# Substitutions in an antibody Fv against a Methylobacterium oxalidis recombinase domain-containing protein

Target sequence, possibly a single domain of the protein: MSTKLTLAQMKARRLEPAVRELQASGVTSLVGLAKGLNGRGIPPVKGKGTWTVVEVARLLARFAPLKEAA

Starting Fv: VH: QVQLVQSGAEVKKPGSSVKVSCKASGGTFSRLIISWVRQAPGQGLEWMGWIKPRFGITNYAQKFQGRVIITADESSNTAYMELNSLKSEDTAVYYCAKIVVILGEEDDLNIYPFLDIWGQGTMVTVSS VL: DIVLTQTPLSLPVSLGDQASISCRSSQSYLPEFGEIVVHWYLQKPGQSPKLLIYKVSNRYSGVPDRFSGSGSGTDFTLKISRVEAEDLGVYFCSQNLLLLPITFGAGTKLELK

Structure prediction before any mutation:
């Protein structure tokens, strides 16, 4: 596991404002977040097409601490 | 190092609710993902749900959907699990645990979260 | 949902024995999620579970090298080369793909004969 941010992680971090705006509007679920991102025309981090529950889960995982076992 | 300290044991009557706390220290609370897992006496582990405190996003196990509410308070670095409409079969030790994510190098399709730090557990006894 | 089946449910041993615990997944792959992998936890009597092995074969920090994990597809194994008294307790396998539902096996109790 690299300690440097990957391109995918950098792209994910640019999405944080959109995720926070959706949270502020009342979104609390993976499905709701997928719908919200799609409704704003925001593409998934690494793919073509639209956000799915899987891609939203992947996005949220990129915001979690990255860790190798110490 | 992150540490998770839970509230004390509780005795509840059927039909009531319980709210267990999980206070995190030694890390950045808003970046954590906190999972809740329970264990009935002599039984295995049962996942209940998780919360991402920064965004208030939750995901609940289907079995508990509608009865569990997981919340977080960033000002106190504390996550909460509330279980409503308690029954005797809800008697269990309730754990909070920290989710850790490992990303592959340039391949991030295979994200494999695991639970590295667990709270000490909170015994909830439901009896009439 | 993914079902993880652990065998045996109880494993009596003598200290110094080799022990082997199996975890079988009902599926090897989920569309859109990827391959199923497992993690292993030990719960000693009266304690919280503790992580031993993550992502099939990686020992967590501080875990002795007598613990090893292996497997692929649907079949995963935890081995202890020489059981010590501190290894007694209940072993759980689990799977968690992305941040989706976590599944645990029923547990294997490692106990003295």
């Amino acid at each position: 596991m690299s300690t440097k941010l990957t391109l995918a992680q950098m792209k994910a971090r640019r999405l944080e404002p959109a995720v926070r705006e959706l949270q502020a509007s009342g979104v609390t679920s993976l499905v709701g977040l997928a719908k919200g991102l799609n409704g704003r025309g925001i593409p998934p981090v690494k793919g073509k097409g639209t956000w799915t529950v899987v891609e939203v889960a992947r996005l949220l995982a990129r915001f979690a601490p990255l860790k190798e076992a110490a | 190092q992150v540490q998770l300290v839970q509230s004390g044991a509780e005795v509840k009557k059927p039909g009531s609710s319980v709210k267990v706390s999980c206070k995190a220290s030694g890390g950045t609370f808003s970046r954590l993902i906190i999972s809740w897992v329970r264990q009935a006496p002599g039984q295995g582990l049962e996942w209940m749900g998780w919360i991402k405190p920064r965004f208030g996003i939750t995901n609940y196990a289907q079995k508990f959907q509608g009865r569990v509410i997981i919340t977080a308070d960033e000002s106190s670095n504390t996550a909460y699990m509330e279980l409503n409409s308690l029954k005797s079969e809800d008697t269990a030790v309730y754990y909070c645990a920290k989710i850790v994510v490992i990303l592959g190098e340039e391949d991030d399709l295979n994200i494999y979260p695991f639970l590295d730090i667990w709270g000490q557990g909170t015994m909830v006894t439901v009896s009439s | 949902d993914i079902v993880l089946t652990q065998t045996p449910l109880s494993l009596p041993v003598s200290l110094g024995d080799q022990a082997s615990i199996s975890c079988r997944s009902s599926q090897s792959y989920l569309p859109e999620f990827g391959e199923i992998v497992v993690h292993w936890y030990l719960q000693k009597p009266g304690q919280s579970p503790k992580l031993l092995i993550y992502k099939v074969s990686n020992r967590y920090s501080g875990v002795p090298d007598r613990f090893s994990g292996s497997g692929s597809g649907t079949d995963f194994t935890l081995k202890i080369s020489r059981v010590e008294a501190e290894d007694l307790g209940v072993y759980f396998c689990s799977q968690n793909l992305l941040l989706l539902p976590i599944t645990f096996g029923a547990g294997t109790k490692l106990e003295l004969k």

The site combined a helical surface (E16 to R20 and V54 to F63) with two loop segments, around T28 and from A64 to K67. The heavy chain (HC) supplied most of the contacts, while the light chain (LC) met V54 to A61. Binder residues carry HC or LC below, and all others belong to the target. Numbering is sequential along each chain.

Every structure and binding change here was computed, and none was observed experimentally. Each trial made one substitution in the incumbent, meaning the best design up to that point.

## The three HC loops

Trial 1 was HC L32V, at a CDR-H1 leucine that only grazed P65. The substitution seemed to leave predicted affinity about intact, and the incumbent stayed. Valine grazed P65 too, so the extra length of leucine probably contributed little.

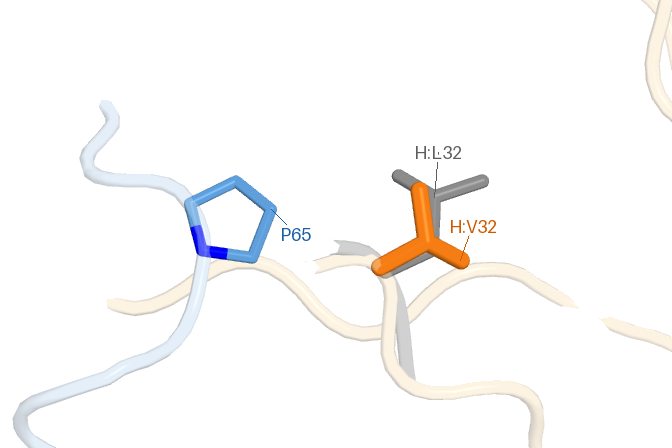
HC L32V beside target P65, with the old side chain in gray, the new one in orange and target residues in blue. Here and below, any dashes link polar atoms that lie close in one sampled model; a bond that most other predictions lack is treated as absent in the text.

Trial 2, HC V101L, lengthened a CDR-H3 valine that rested against A64 and L66. It made predicted binding weaker and was dropped. The leucine could not be placed reliably, so its contacts were unknown, but there may have been little room for a longer side chain against this target loop.

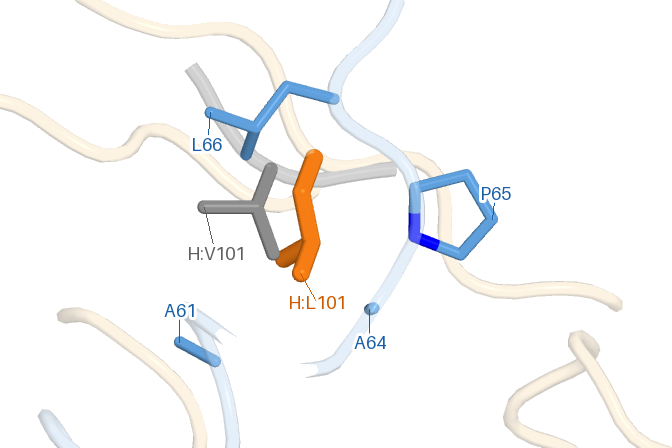
HC V101L with target A61, A64, P65 and L66.

Trial 3, HC G56R, added a side chain in CDR-H2, where glycine had made only glancing contact with Q23 and T28. With it installed, the Fv was predicted to be a superior binder and became the incumbent. Arginine hardly touched those residues either, so the contacts did not explain the gain.

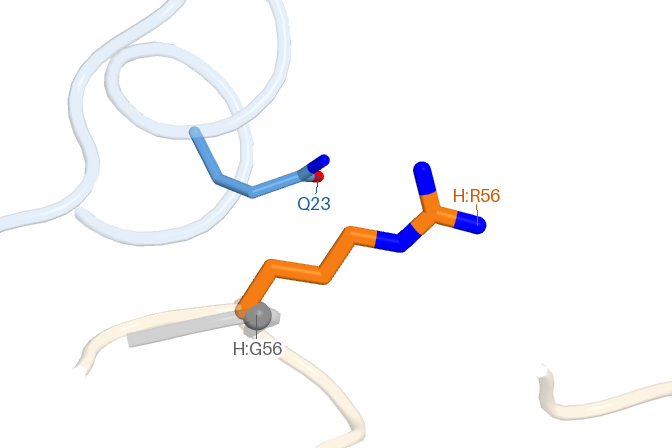
HC G56R near target Q23.

## CDR-L3 and CDR-H2 on the hydrophobic surface

Trial 4, LC L100R, replaced a CDR-L3 leucine lying against A57. Computed affinity decreased sharply relative to the incumbent. No dependable pose emerged. Alanine offers nothing to compensate a charge, and nearby R58 is itself positive, so arginine was probably a poor chemical match.

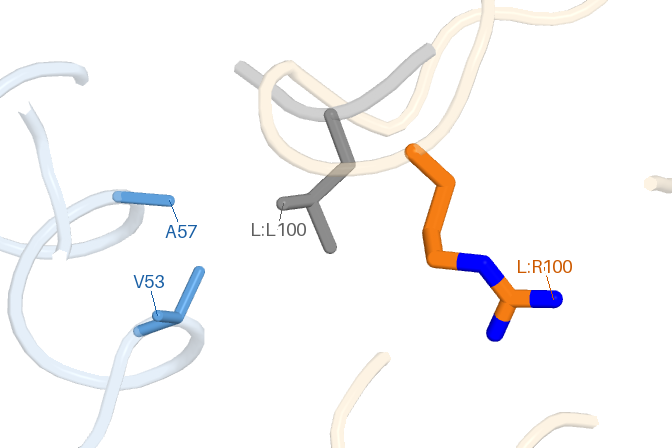
HC and LC variant pose overlaid on the earlier design's, showing LC L100R with target V53 and A57.

Trial 5 was HC I57T, at an isoleucine that contacted V27, T28, S29 and L60. When it was modeled, the complex was greatly destabilized, and the binding arrangement became uncertain. Threonine keeps the branched shape but is smaller and polar, so it likely could not supply the nonpolar surface that bridged the T28 loop and L60.

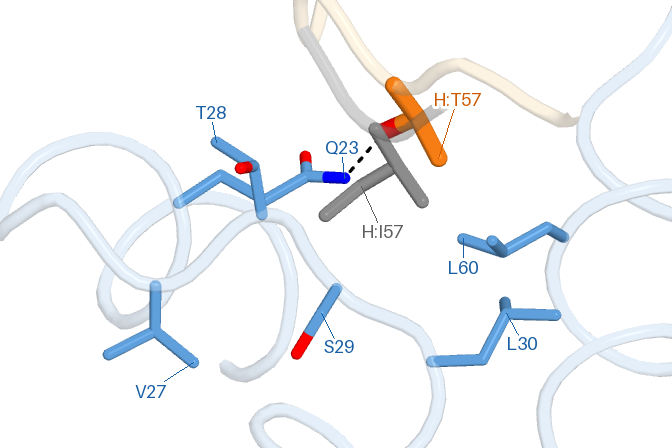
HC I57T among target Q23, V27, T28, S29, L30 and L60.

Trial 6, HC F55V, removed a ring that spanned E16, V19, R20, L60 and F63. The predicted verdict was a loss. Of those partners, valine kept only V19. HC K52 settled against F63 and HC R56 against Q23, but this apparently did not make up for a ring that had reached two helices at once.

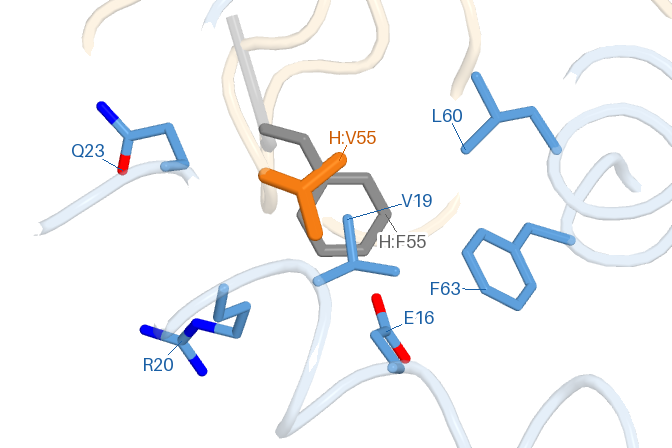
HC F55V with target E16, V19, R20, Q23, L60 and F63.

## The LC loops and CDR-H3

Trial 7, LC L99V, shortened a leucine that sat on L60 and A61. It seemed to leave modeled affinity roughly unchanged and was not kept. Valine met V53 and V54 instead. Elsewhere, HC V101 lost its packing on A64 and L66 and HC D108 lost a hydrogen bond to T6, while HC L32 gained P65 and HC K52 engaged F63. These changes may have canceled out.

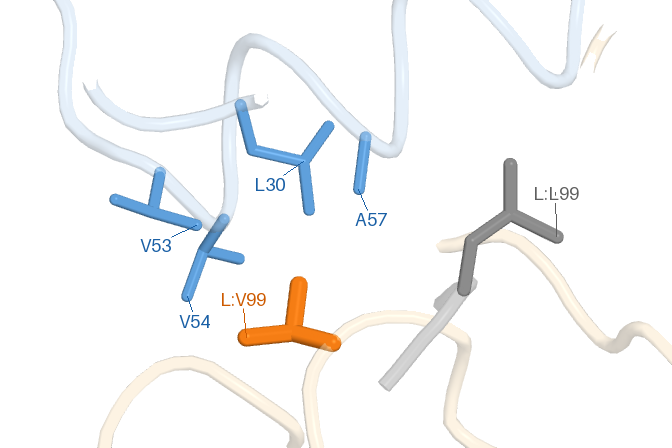
LC L99V with target L30, V53, V54 and A57, the old binder overlaid on the new pose.

Trial 8, LC F33Y, added a hydroxyl to a CDR-L1 ring touching V54. It made predicted binding essentially no different, and the incumbent stood. Tyrosine kept the V54 contact, which suggested that the hydroxyl was tolerated but found nothing useful to do.

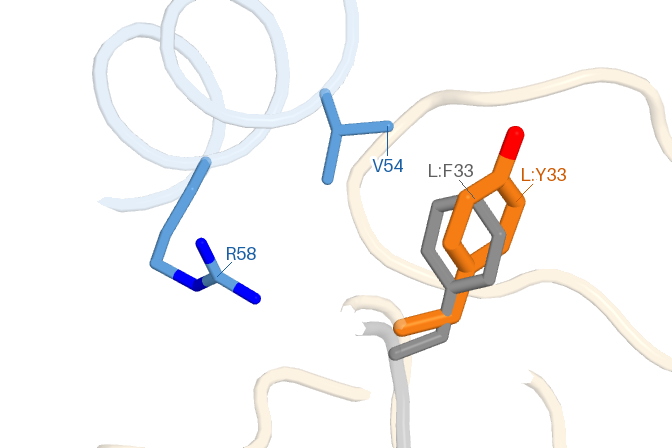
LC F33Y beside target V54 and R58.

Trial 9, HC V100R, replaced a CDR-H3 valine that leaned on K67. With arginine installed, the Fv was expected to be an inferior binder. The new residue formed a salt bridge with E68 and a hydrogen bond to its backbone, but the pose shifted. Despite some new packing elsewhere, HC I33 and HC V101 both left A64, and HC V101 lost its backbone bond to P65. The salt bridge probably bought less than the disturbance cost.

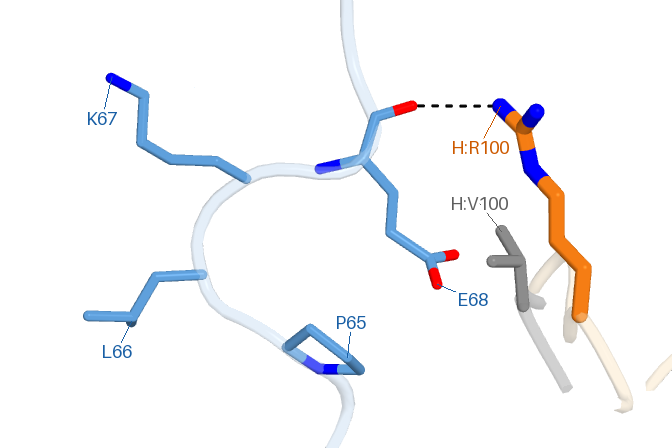
HC V100R along target P65, L66, K67 and E68.

Trial 10, LC L99I, put an isomer in place of the leucine on L60 and A61. Predicted affinity fell below the incumbent's. Like valine, isoleucine moved to V53 and V54, and HC V101 again lost A64 and L66, so branching near the backbone may have encouraged this rearrangement. This time HC I111 also lost A61, although other HC contacts formed. The contacts did not clearly explain why isoleucine fared worse than valine.

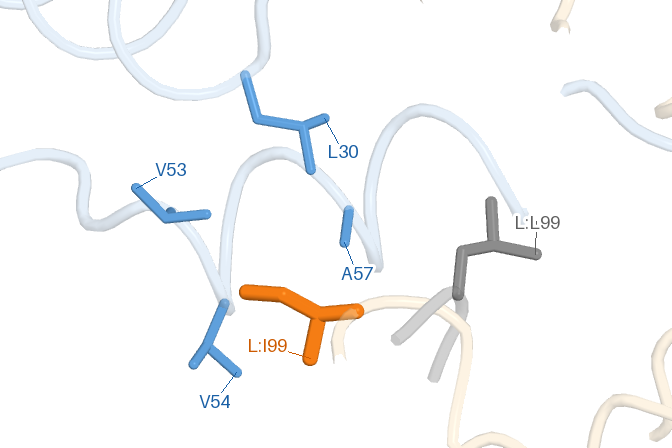
LC L99I with target L30, V53, V54 and A57, the old binder superimposed on the new pose.

## HC contacts with the target's loops and helices

Trial 11 was HC T58D. The threonine paired backbone to backbone with T28 and made a further hydrogen bond to that residue's backbone. When aspartate was modeled, the complex was strongly destabilized, and no trustworthy pose was found. Aspartate lacks threonine's hydroxyl donor, and a negative charge near a backbone carbonyl could have upset the pairing.

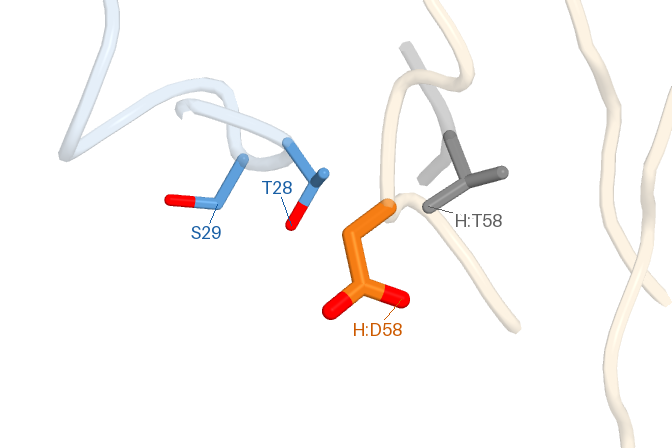
HC T58D beside target T28 and S29.

Trial 12, HC F55Y, added a hydroxyl to the ring spanning E16, V19, R20, L60 and F63. The computed verdict was a loss. Tyrosine hydrogen-bonded to E16, reached Q23 and kept most of the old partners, but it gave up L60, and HC L109 lost a backbone hydrogen bond to R58. Valine had also lost L60, suggesting that phenylalanine's particular fit mattered more than an added polar bond.

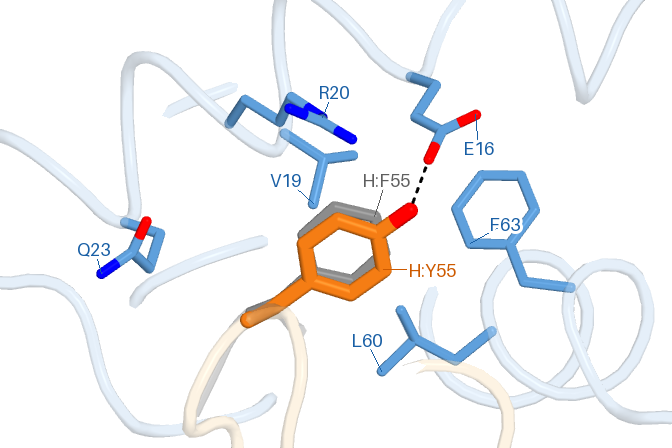
HC F55Y among target E16, V19, R20, Q23, L60 and F63.

Trial 13, HC I33M, changed a CDR-H1 isoleucine resting on A64. It appeared to leave predicted affinity about where it was and was not carried forward. Methionine held the same contact, and HC K52 gained packing on F63. Either hydrophobic shape seemed able to cover the small alanine.

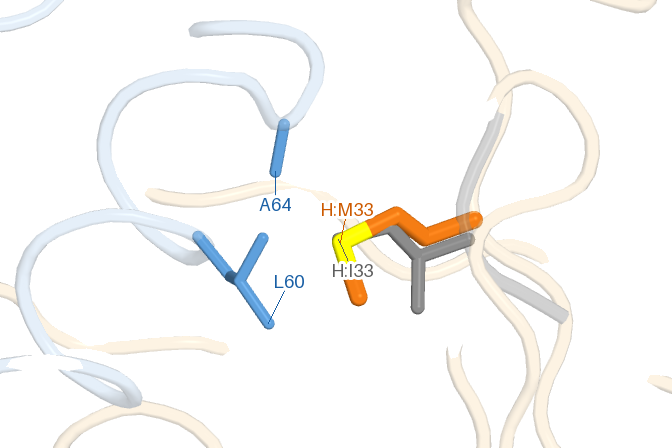
HC I33M with target L60 and A64.

Trial 14, HC V101F, enlarged the valine that touched A64 and L66 and made backbone hydrogen bonds with P65 and K67. It made modeled binding weaker. The ring lay on A61 instead, and only the K67 bond survived. New contacts formed elsewhere, but CDR-H3 lost hydrogen bonds to T6, R58 and R62. Together with the leucine result, this suggested that extra bulk interfered with the loop's close approach.

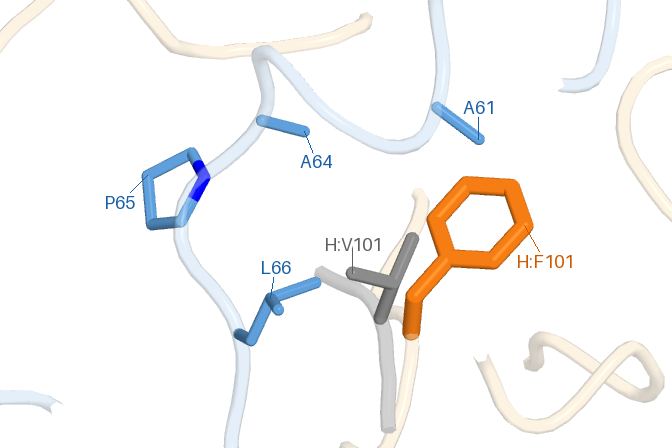
HC V101F with target A61, A64, P65 and L66.

Trial 15, HC N59L, replaced an asparagine lying against L30. With leucine installed, the Fv was predicted to be a poorer binder. The L30 contact persisted and HC I102 picked up K67, but HC I111 lost R62 and LC Y60 lost K67. A hydrophobe might have been expected to suit L30, and the local contact did not explain the decline.

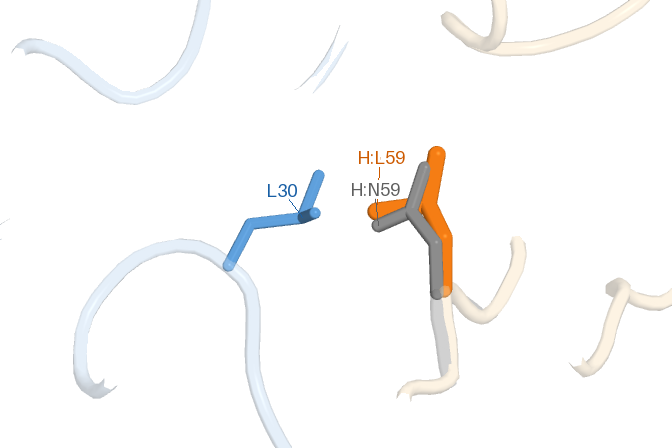
HC N59L against target L30.

Trial 16, HC D108E, extended a CDR-H3 aspartate that, in the incumbent, hydrogen-bonded to T6, touched A8 and bonded to R62 through its own backbone. Computed affinity roughly matched the incumbent's, so aspartate stayed. Glutamate kept the A8 and R62 contacts but not the T6 bond, which was therefore probably of little value.

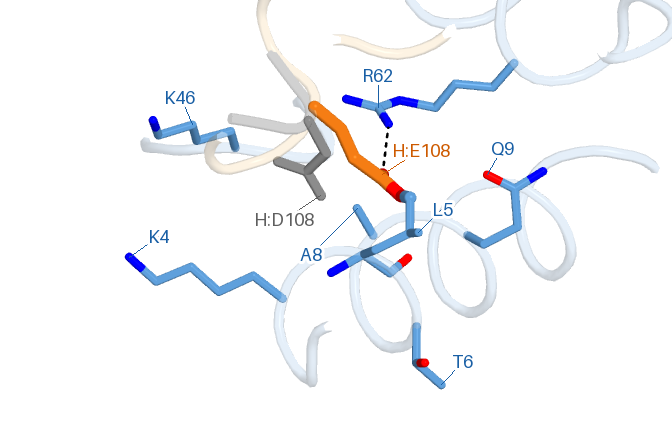
HC D108E with target K4, L5, T6, A8, Q9, K46 and R62.

Trial 17, HC K52M, replaced a CDR-H2 lysine that only brushed F63 in the incumbent. When it was modeled, the complex was stabilized, and the variant became the incumbent. Methionine nestled against both L60 and F63, while HC I33 gained P65 and HC V100 lost K67. It offered similar reach without a charge, which likely suited this nonpolar patch.

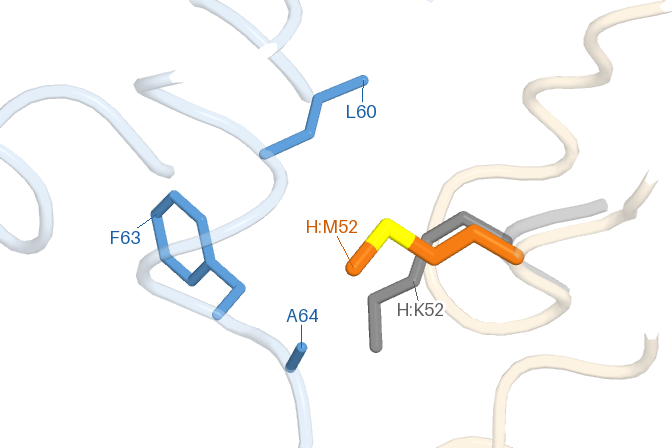
HC K52M with target L60, F63 and A64.

## What this target wants from a binder

The best design overall carried HC G56R + HC K52M. Its predicted binding was far better than that of the starting Fv, although the modeled interface was only moderately confident.

Final Fv: VH: QVQLVQSGAEVKKPGSSVKVSCKASGGTFSRLIISWVRQAPGQGLEWMGWIMPRFRITNYAQKFQGRVIITADESSNTAYMELNSLKSEDTAVYYCAKIVVILGEEDDLNIYPFLDIWGQGTMVTVSS VL: DIVLTQTPLSLPVSLGDQASISCRSSQSYLPEFGEIVVHWYLQKPGQSPKLLIYKVSNRYSGVPDRFSGSGSGTDFTLKISRVEAEDLGVYFCSQNLLLLPITFGAGTKLELK

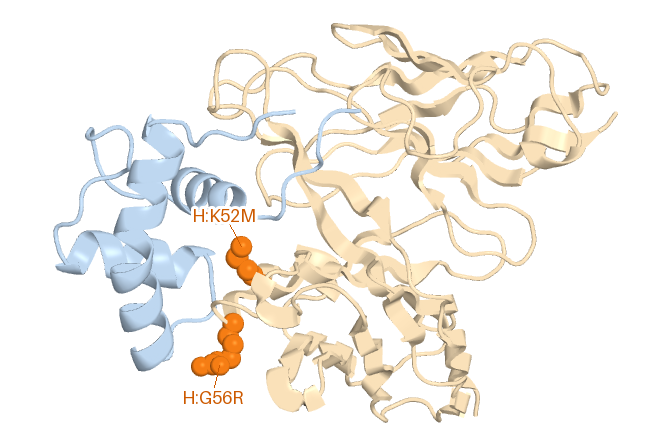
The whole final complex, with the target in pale blue, the binder in pale orange and side chains that differ from the start as orange spheres.

The predictions favored nonpolar coverage of target L60 and F63 by CDR-H2, with methionine at HC 52, phenylalanine at HC 55 and isoleucine at HC 57. Beside these, they favored threonine at HC 58 for pairing with the T28 backbone. They also preferred arginine to glycine at HC 56 and asparagine to leucine at HC 59, for unclear reasons.

Along the A64 to K67 loop, the predictions favored a compact valine at HC 101 with its backbone bonds intact. In CDR-L3 they favored leucine at LC 100 against A57, and leucine or valine over isoleucine at LC 99. Conservative changes at HC 32, HC 33, HC 108 and LC 33 made little predicted difference.

The changes most strongly disfavored were arginine at LC 100, threonine at HC 57 and aspartate at HC 58, though their poses were uncertain. Extra bulk at HC 101 was also disfavored, as were new polar contacts from HC 55 or HC 100 that came at the expense of existing packing.